Interviewer: The target is a transcriptional regulator from Actinomycetota, possibly just one domain of it: MKLVIGIVRPEKTNDVLEALYRAEIRGVSLSRIQGHGGELDRVETYRGTQVKMGLEDKVRFEVAVSDDVVEKTIEAICEAGRTGEVGDGKIFVHDLTEAVRIRTGERDVDAVSPKR

The starting design is a 93-residue minibinder: GKSPLEIILEGLLKALEKLKNEEIIKKANAMLNTIDNFIEDDEEEAKEELKEFKKNKPKQFKRMIKALKKYKNSKKFDKDILEIIKALLKIAQ

This is the structural model for those sequences.
Amino acid sequence: MKLVIGIVRPEKTNDVLEALYRAEIRGVSLSRIQGHGGELDRVETYRGTQVKMGLEDKVRFEVAVSDDVVEKTIEAICEAGRTGEVGDGKIFVHDLTEAVRIRTGERDVDAVSPKR
Amino acid sequence: GKSPLEIILEGLLKALEKLKNEEIIKKANAMLNTIDNFIEDDEEEAKEELKEFKKNKPKQFKRMIKALKKYKNSKKFDKDILEIIKALLKIAQ
Repeated sequence: MKLVIGIVRPEKTNDVLEALYRAEIRGVSLSRIQGHGGELDRVETYRGTQVKMGLEDKVRFEVAVSDDVVEKTIEAICEAGRTGEVGDGKIFVHDLTEAVRIRTGERDVDAVSPKR
Repeated sequence: GKSPLEIILEGLLKALEKLKNEEIIKKANAMLNTIDNFIEDDEEEAKEELKEFKKNKPKQFKRMIKALKKYKNSKKFDKDILEIIKALLKIAQ
């Protein structure tokens, strides 16, 4: 299993949710984050001084998926979240040793699969 | 900045007010499914965010409640989605 973490523009939140839903990916968790990202489209003219970018709100998606679904998940987030501009965000993929649904005790793929 | 739940609720309102075709129904389904995940993960936090939305944007909140009530028994949605609509109405009060 993998944990896919997508950091995207807040205005793309519903587009990404729709893309994930259409790809049959459920069990998505969201949180708000703020980043002073590496977006340096304005640089101070004086040596050694950088003007900090303003705070950029982002939405953090978390999705636990089976290994065979990882590429589909990445593609959905990228295509729905992309504007082509600096600040579109990033995706991180982590190995996931175990997932457990607290309510039912279901484990791994069963813990993150939609109820039928 | 807006919370993720507020962003989703605003999108849901727009979808429900323009519910014309299967594409918009799918958008509403995605948002409702995600709201259900919020409720399952932490119902008390979801309630608090709904109270904050009502406090900060009372006209949008009222429109959302009206739209949810309009569709809570609609044949446009599957039974599982209708149950989410009813659950959202219950915790929004």

Where does it sit on the target?

Designer: Binder helix 2 lies along a target helix, covering L17 and Y21 and meeting the charged E18 and R22. Binder helix 1 reaches the target's P10, T13 and N14, and L30 to R32 on a neighboring strand. These structures, and every effect on binding, come from computation rather than experiment. Each mutant is compared with the working design, the best one so far.

Interviewer: What comes of I8->V with N29->S?

Designer: Predicted affinity rises, and both mutations enter the working design. In helix 1, I8 rests against target L17, whereas valine only grazes that area. In helix 2, serine keeps asparagine's contact with target Y21. Smaller side chains may let the helices settle better, but the contacts show no clear cause.

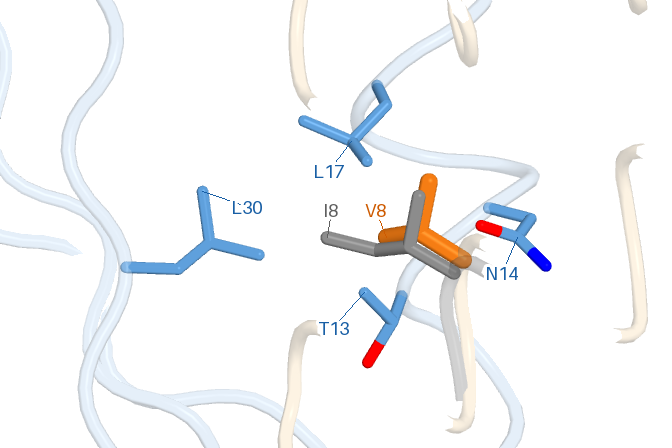
I8->V is shown with the old side chain in gray, the new one in orange, and target T13, N14, L17 and L30 in blue. Here and below, any dashes link polar atoms that lie close in one sampled model; the text follows the consensus of the predictions, so the two can differ.

Interviewer: How about K2->R, A30->Q and F38->L?

Designer: That mutant ranks far worse and is dropped. Beforehand, binder K2 skims target R32, A30 nestles against target E18 and Y21, and F38 meets target L30. Afterward the binder cannot be placed reliably. Glutamine may be too large for alanine's space, though the other mutations could contribute.

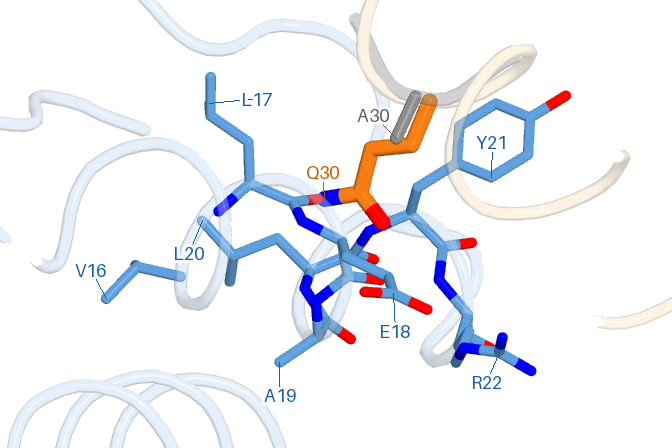
A30->Q is laid onto the earlier design's pose beside target residues V16 through R22.

Interviewer: And N33->I alone?

Designer: Predicted affinity falls sharply, so asparagine stays. From helix 2, N33 touches target Y21 and R26 and hydrogen-bonds to the R26 backbone. Isoleucine keeps those neighbors and reaches target P114, but cannot make the bond, and binder N37 loses its own bond to R26. A branched, nonpolar group probably fits poorly against this loop.

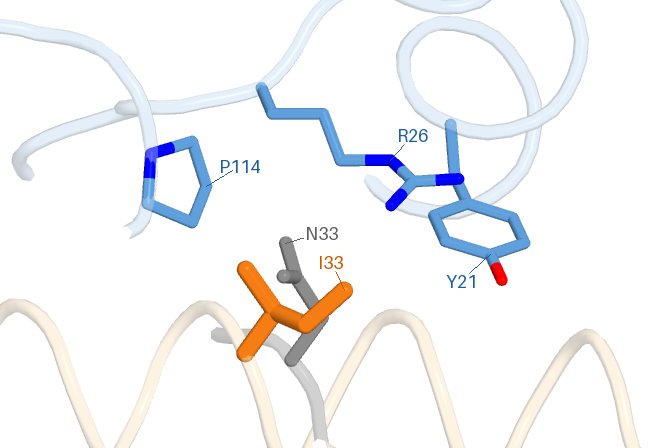
N33->I appears with target Y21, R26 and P114.

Interviewer: What about K26->E with N33->S?

Designer: It ranks about the same, and neither is kept. Glutamate turns a like-charge pairing with target R22 into a salt bridge and also touches Y21. Serine retains target Y21, but the bonds from binder positions 33 and 37 to the R26 backbone disappear. A gain may offset a loss, or a small residue at 33 may simply be tolerated.

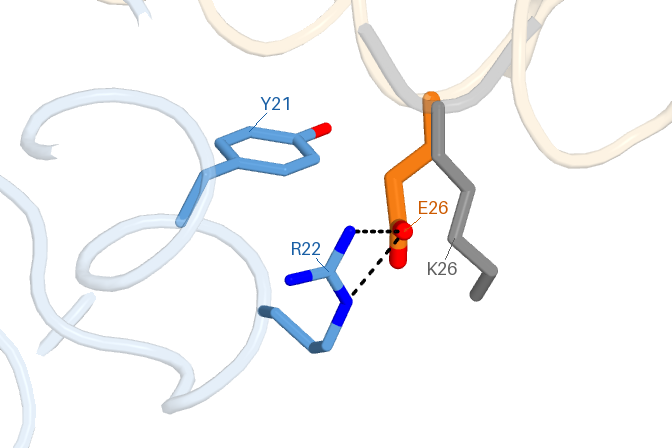
K26->E is drawn beside target Y21 and R22.

Interviewer: What do S29->Q and I81->V do?

Designer: Together they are predicted to impair binding severely, and both are discarded. Binder S29 lies against target Y21, which I81 in helix 5 just brushes. The mutant has no dependable placement. Crowding by the longer glutamine is plausible, but its effect cannot be separated from valine's.

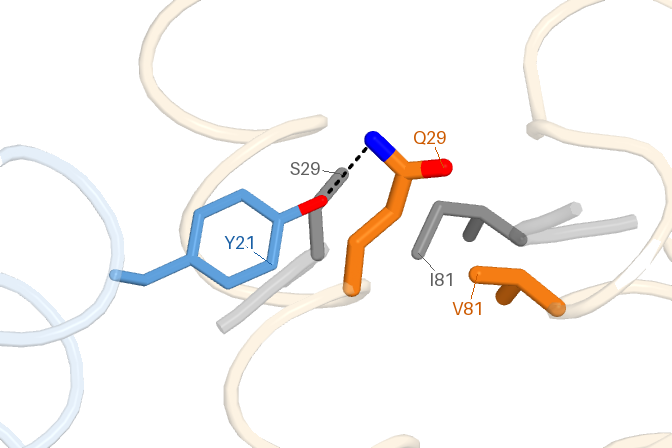
S29->Q and I81->V are shown with target Y21.

Interviewer: And P4->I, K27->L and D41->R?

Designer: This ranks far worse, leaving the working design unchanged. Binder P4 sits on the target strand, K27 lies against target E18, and D41 hydrogen-bonds to target S29. No trustworthy arrangement emerges for the mutant. Removing a positive charge near E18 or reversing the charge at 41 could each be costly.

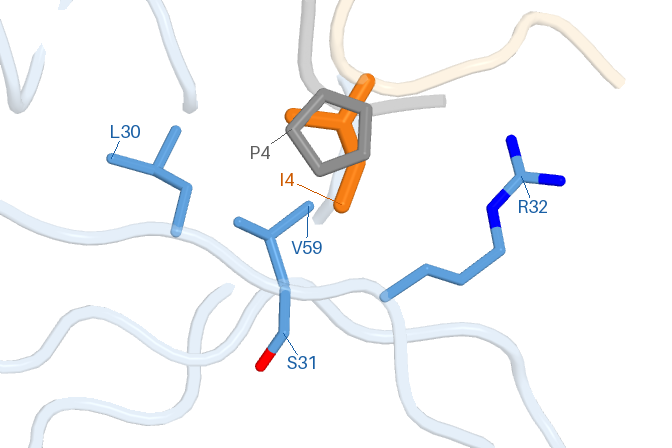
P4->I appears with target L30, S31, R32 and V59.

Interviewer: How do P4->V, E83->D and A87->V fare?

Designer: They are predicted to improve binding, and all are carried forward. V4 keeps proline's contacts with target L30, S31 and R32 and adds V59. Binder K2 gains a backbone hydrogen bond to R32 and M31 reaches target L17, although F38 eases off L30. In helix 5, D83 only grazes target R116, and position 87 has no lasting contact either way. Valine's fit on the strand seems the likeliest cause, but it is not isolated.

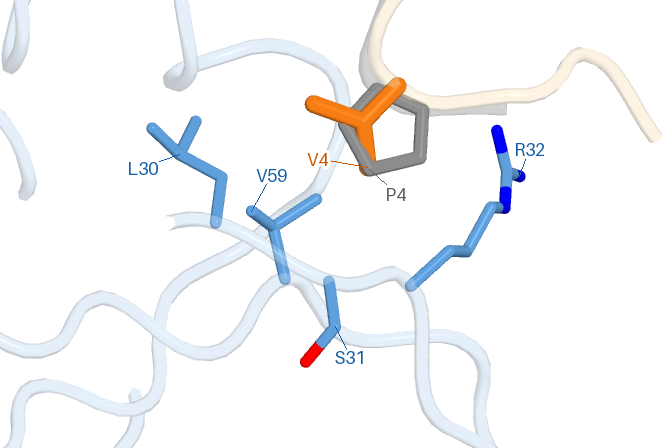
P4->V is drawn with target L30, S31, R32 and V59.

Interviewer: What happens with K2->Y?

Designer: Predicted affinity is essentially unchanged, so lysine remains. In the binder's opening loop, tyrosine preserves the backbone bond to target R32, lies against R32 and D57, and hydrogen-bonds to the K58 backbone. Extra contacts from a presumably flexible end may be worth little.

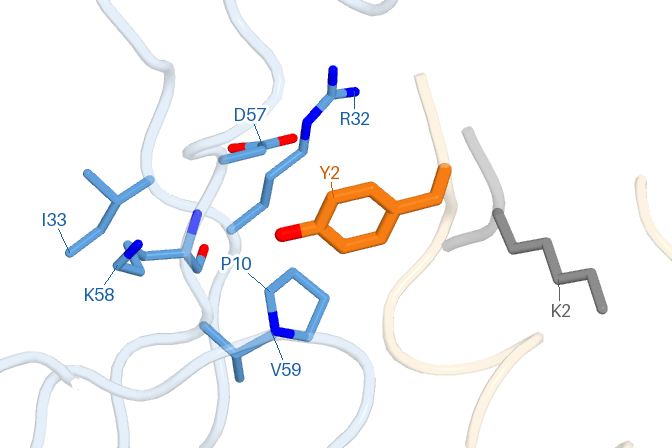
K2->Y is shown among target P10, R32, I33, D57, K58 and V59.

Interviewer: And D80->W?

Designer: It ranks level with the working design and is left out. The helix 5 aspartate hardly reaches target R116, while tryptophan spreads over Y21, P114 and R116. Binder E40 also gains a salt bridge to target R101. The contacts don't explain why this brings no benefit.

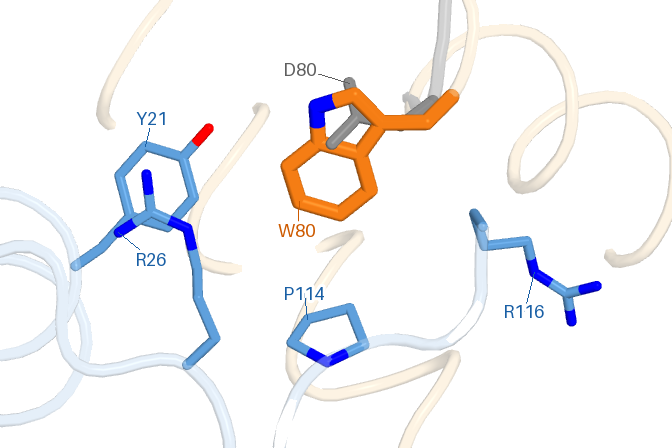
D80->W appears with target Y21, R26, P114 and R116.

Interviewer: What about N37->E with I81->Y?

Designer: Predicted affinity falls steeply, and the pair is rejected. In helix 2, N37 hydrogen-bonds to the target backbone at R26 and V28, whereas glutamate only skims G27 and V28. Tyrosine turns a faint contact with target Y21 into packing and a hydrogen bond, but binder K26 and A30 lose their hold on target R22 and E18, respectively. Glutamate cannot donate hydrogen bonds as an amide does, which may matter, and tyrosine might also displace helix 2.

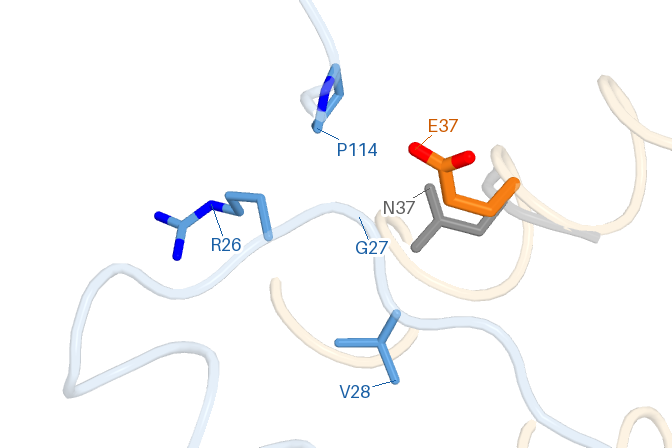
N37->E is drawn beside target R26, G27, V28 and P114.

Interviewer: How does K26->I do?

Designer: It ranks better and joins the working design. Lysine touches target R22, while isoleucine lies against both Y21 and R22, though binder E23 loses a backbone bond to R22. Relief of charge repulsion, with a nonpolar surface in its place, is a reasonable explanation. Glutamate also removes that repulsion, but its accompanying N33->S may mask the benefit.

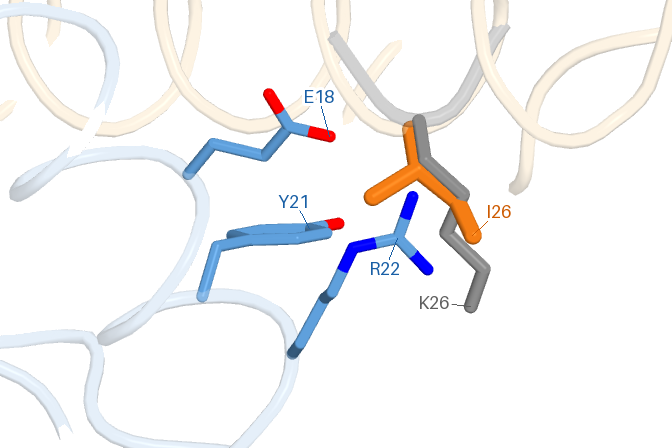
K26->I is shown with target E18, Y21 and R22.

Interviewer: And K2->F with E40->S?

Designer: Predicted affinity holds steady, and neither is adopted. Phenylalanine keeps the backbone bond to target R32 and adds packing against P10, R32, D57 and V59. Serine gives up the salt bridges from helix 2 to target R101 and R103. These could cancel, although the tyrosine result suggests that both effects may be small.

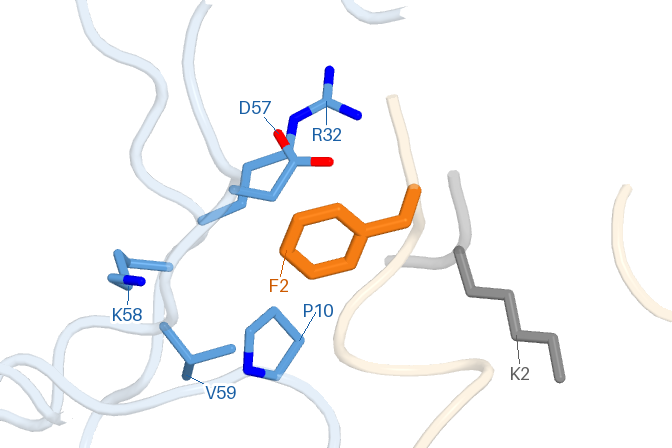
K2->F appears among target P10, R32, D57, K58 and V59.

Interviewer: What comes of G1->A with N37->F?

Designer: The mutant ranks worse and is set aside. Position 1 only brushes the target as either residue. Phenylalanine forfeits asparagine's bonds to the target R26 and V28 backbone and scarcely meets V28, while binder D41 loses its bond to target S29. This again suggests that position 37 needs a compact hydrogen-bonding group.

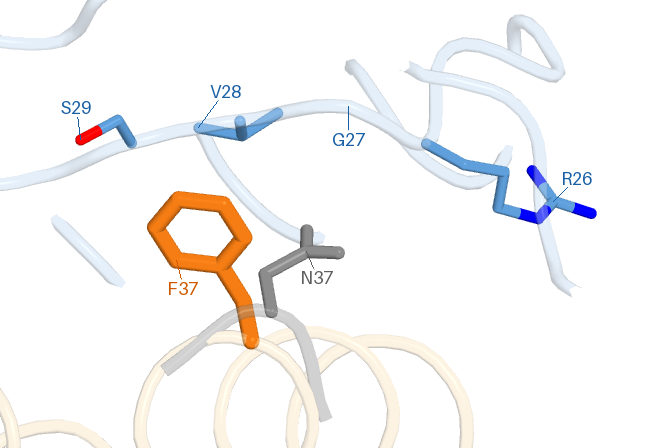
N37->F is drawn with target R26, G27, V28 and S29.

Interviewer: What does I84->W do?

Designer: It is predicted to impair binding, so isoleucine stays. From helix 5, I84 leans on target R116, whereas tryptophan loses that contact and merely grazes Y21. Binder N33 and N37 both lose their bonds to the target R26 backbone, so the large ring may disturb how helix 2 is seated.

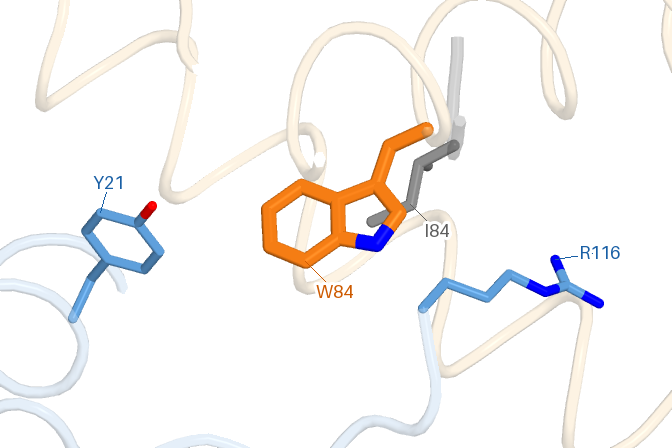
I84->W is shown with target Y21 and R116.

Interviewer: How about K27->R with F38->M?

Designer: Predicted affinity rises, and both helix 2 mutations are kept. Where lysine simply rests on target E18, arginine also touches N14 and forms salt bridges with D15 and E18. Its broad, charged tip seems suited to spanning those acids. Flexible methionine restores the packing on target L30 that phenylalanine has largely lost, while binder V4 slips off target V59. Either mutation could supply the gain.

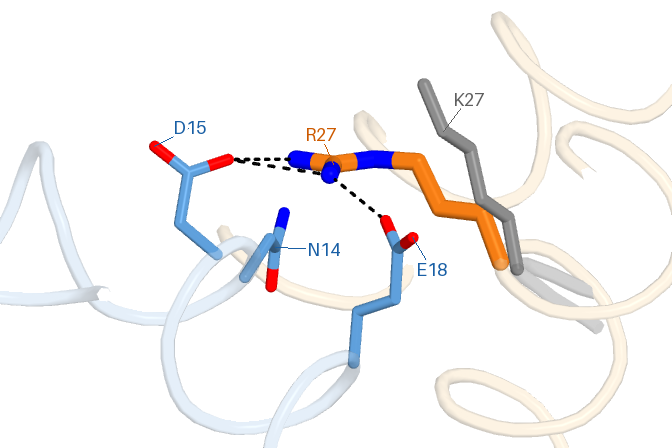
K27->R appears beside target N14, D15 and E18.

Interviewer: And R27->K, T34->F and V87->D?

Designer: That combination ranks worse and is not kept. Lysine retains the salt bridge to target E18 but loses D15 and N14. Phenylalanine keeps threonine's contact with target L17 and adds L30, yet binder M31 loses L17 and E40 loses its bridge to target R101. Position 87 still has no stable contact. The result fits a preference for arginine at 27, though crowding at 34 is also possible.

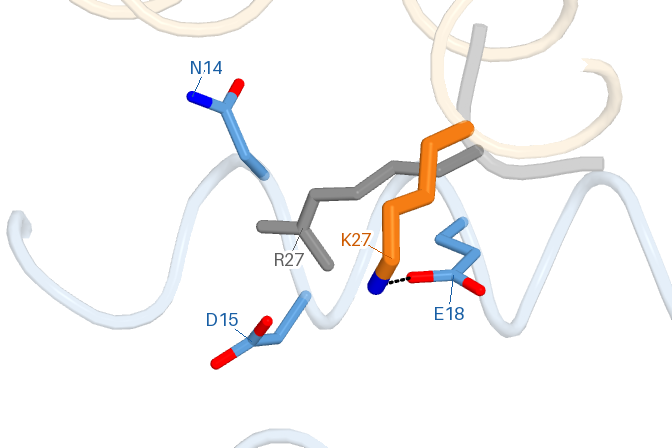
R27->K is drawn with target N14, D15 and E18.

Interviewer: Which design comes out best overall?

Designer: The one carrying P4->V, I8->V, K26->I, K27->R, N29->S, F38->M, E83->D and A87->V. It ranks far better than the start, and its interface is predicted with confidence. Its sequence is: GKSVLEIVLEGLLKALEKLKNEEIIIRASAMLNTIDNMIEDDEEEAKEELKEFKKNKPKQFKRMIKALKKYKNSKKFDKDILDIIKVLLKIAQ

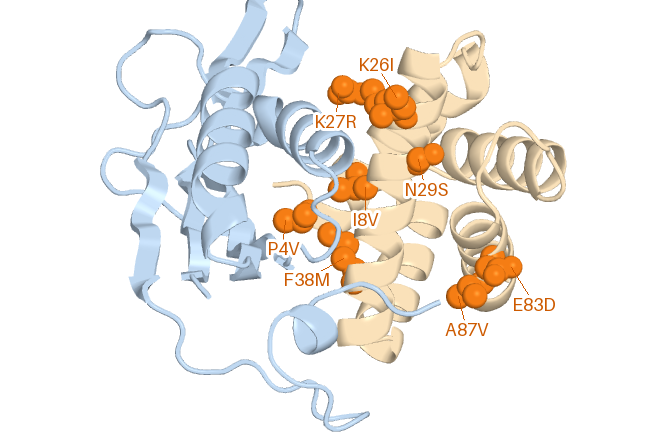
The final complex shows the target in pale blue and the binder in pale orange, with side chains that differ from the start as orange spheres.

Interviewer: So what does this target want from a binder?

Designer: The predictions favor an interface carried by binder helix 2. That means nonpolar isoleucine at 26 beside target R22, arginine at 27 for target D15 and E18, and small residues at 29 and 30 against target Y21. Asparagines at 33 and 37 hydrogen-bond to the target's loop backbone. Moderately sized side chains cover the rest, with binder M31 and T34 on target L17, and M38 and helix 1's V4 on the strand around target L30.

They disfavor isoleucine at 33 and tryptophan at 84. Replacing N37 or putting glutamine at 29 or 30 also looks risky, though that evidence comes from combined mutations. Aromatic rings at binder positions 2 and 80 add contact without raising predicted affinity, so the predictions favor matching size, charge and hydrogen bonding at the center of the site over enlarging its rim.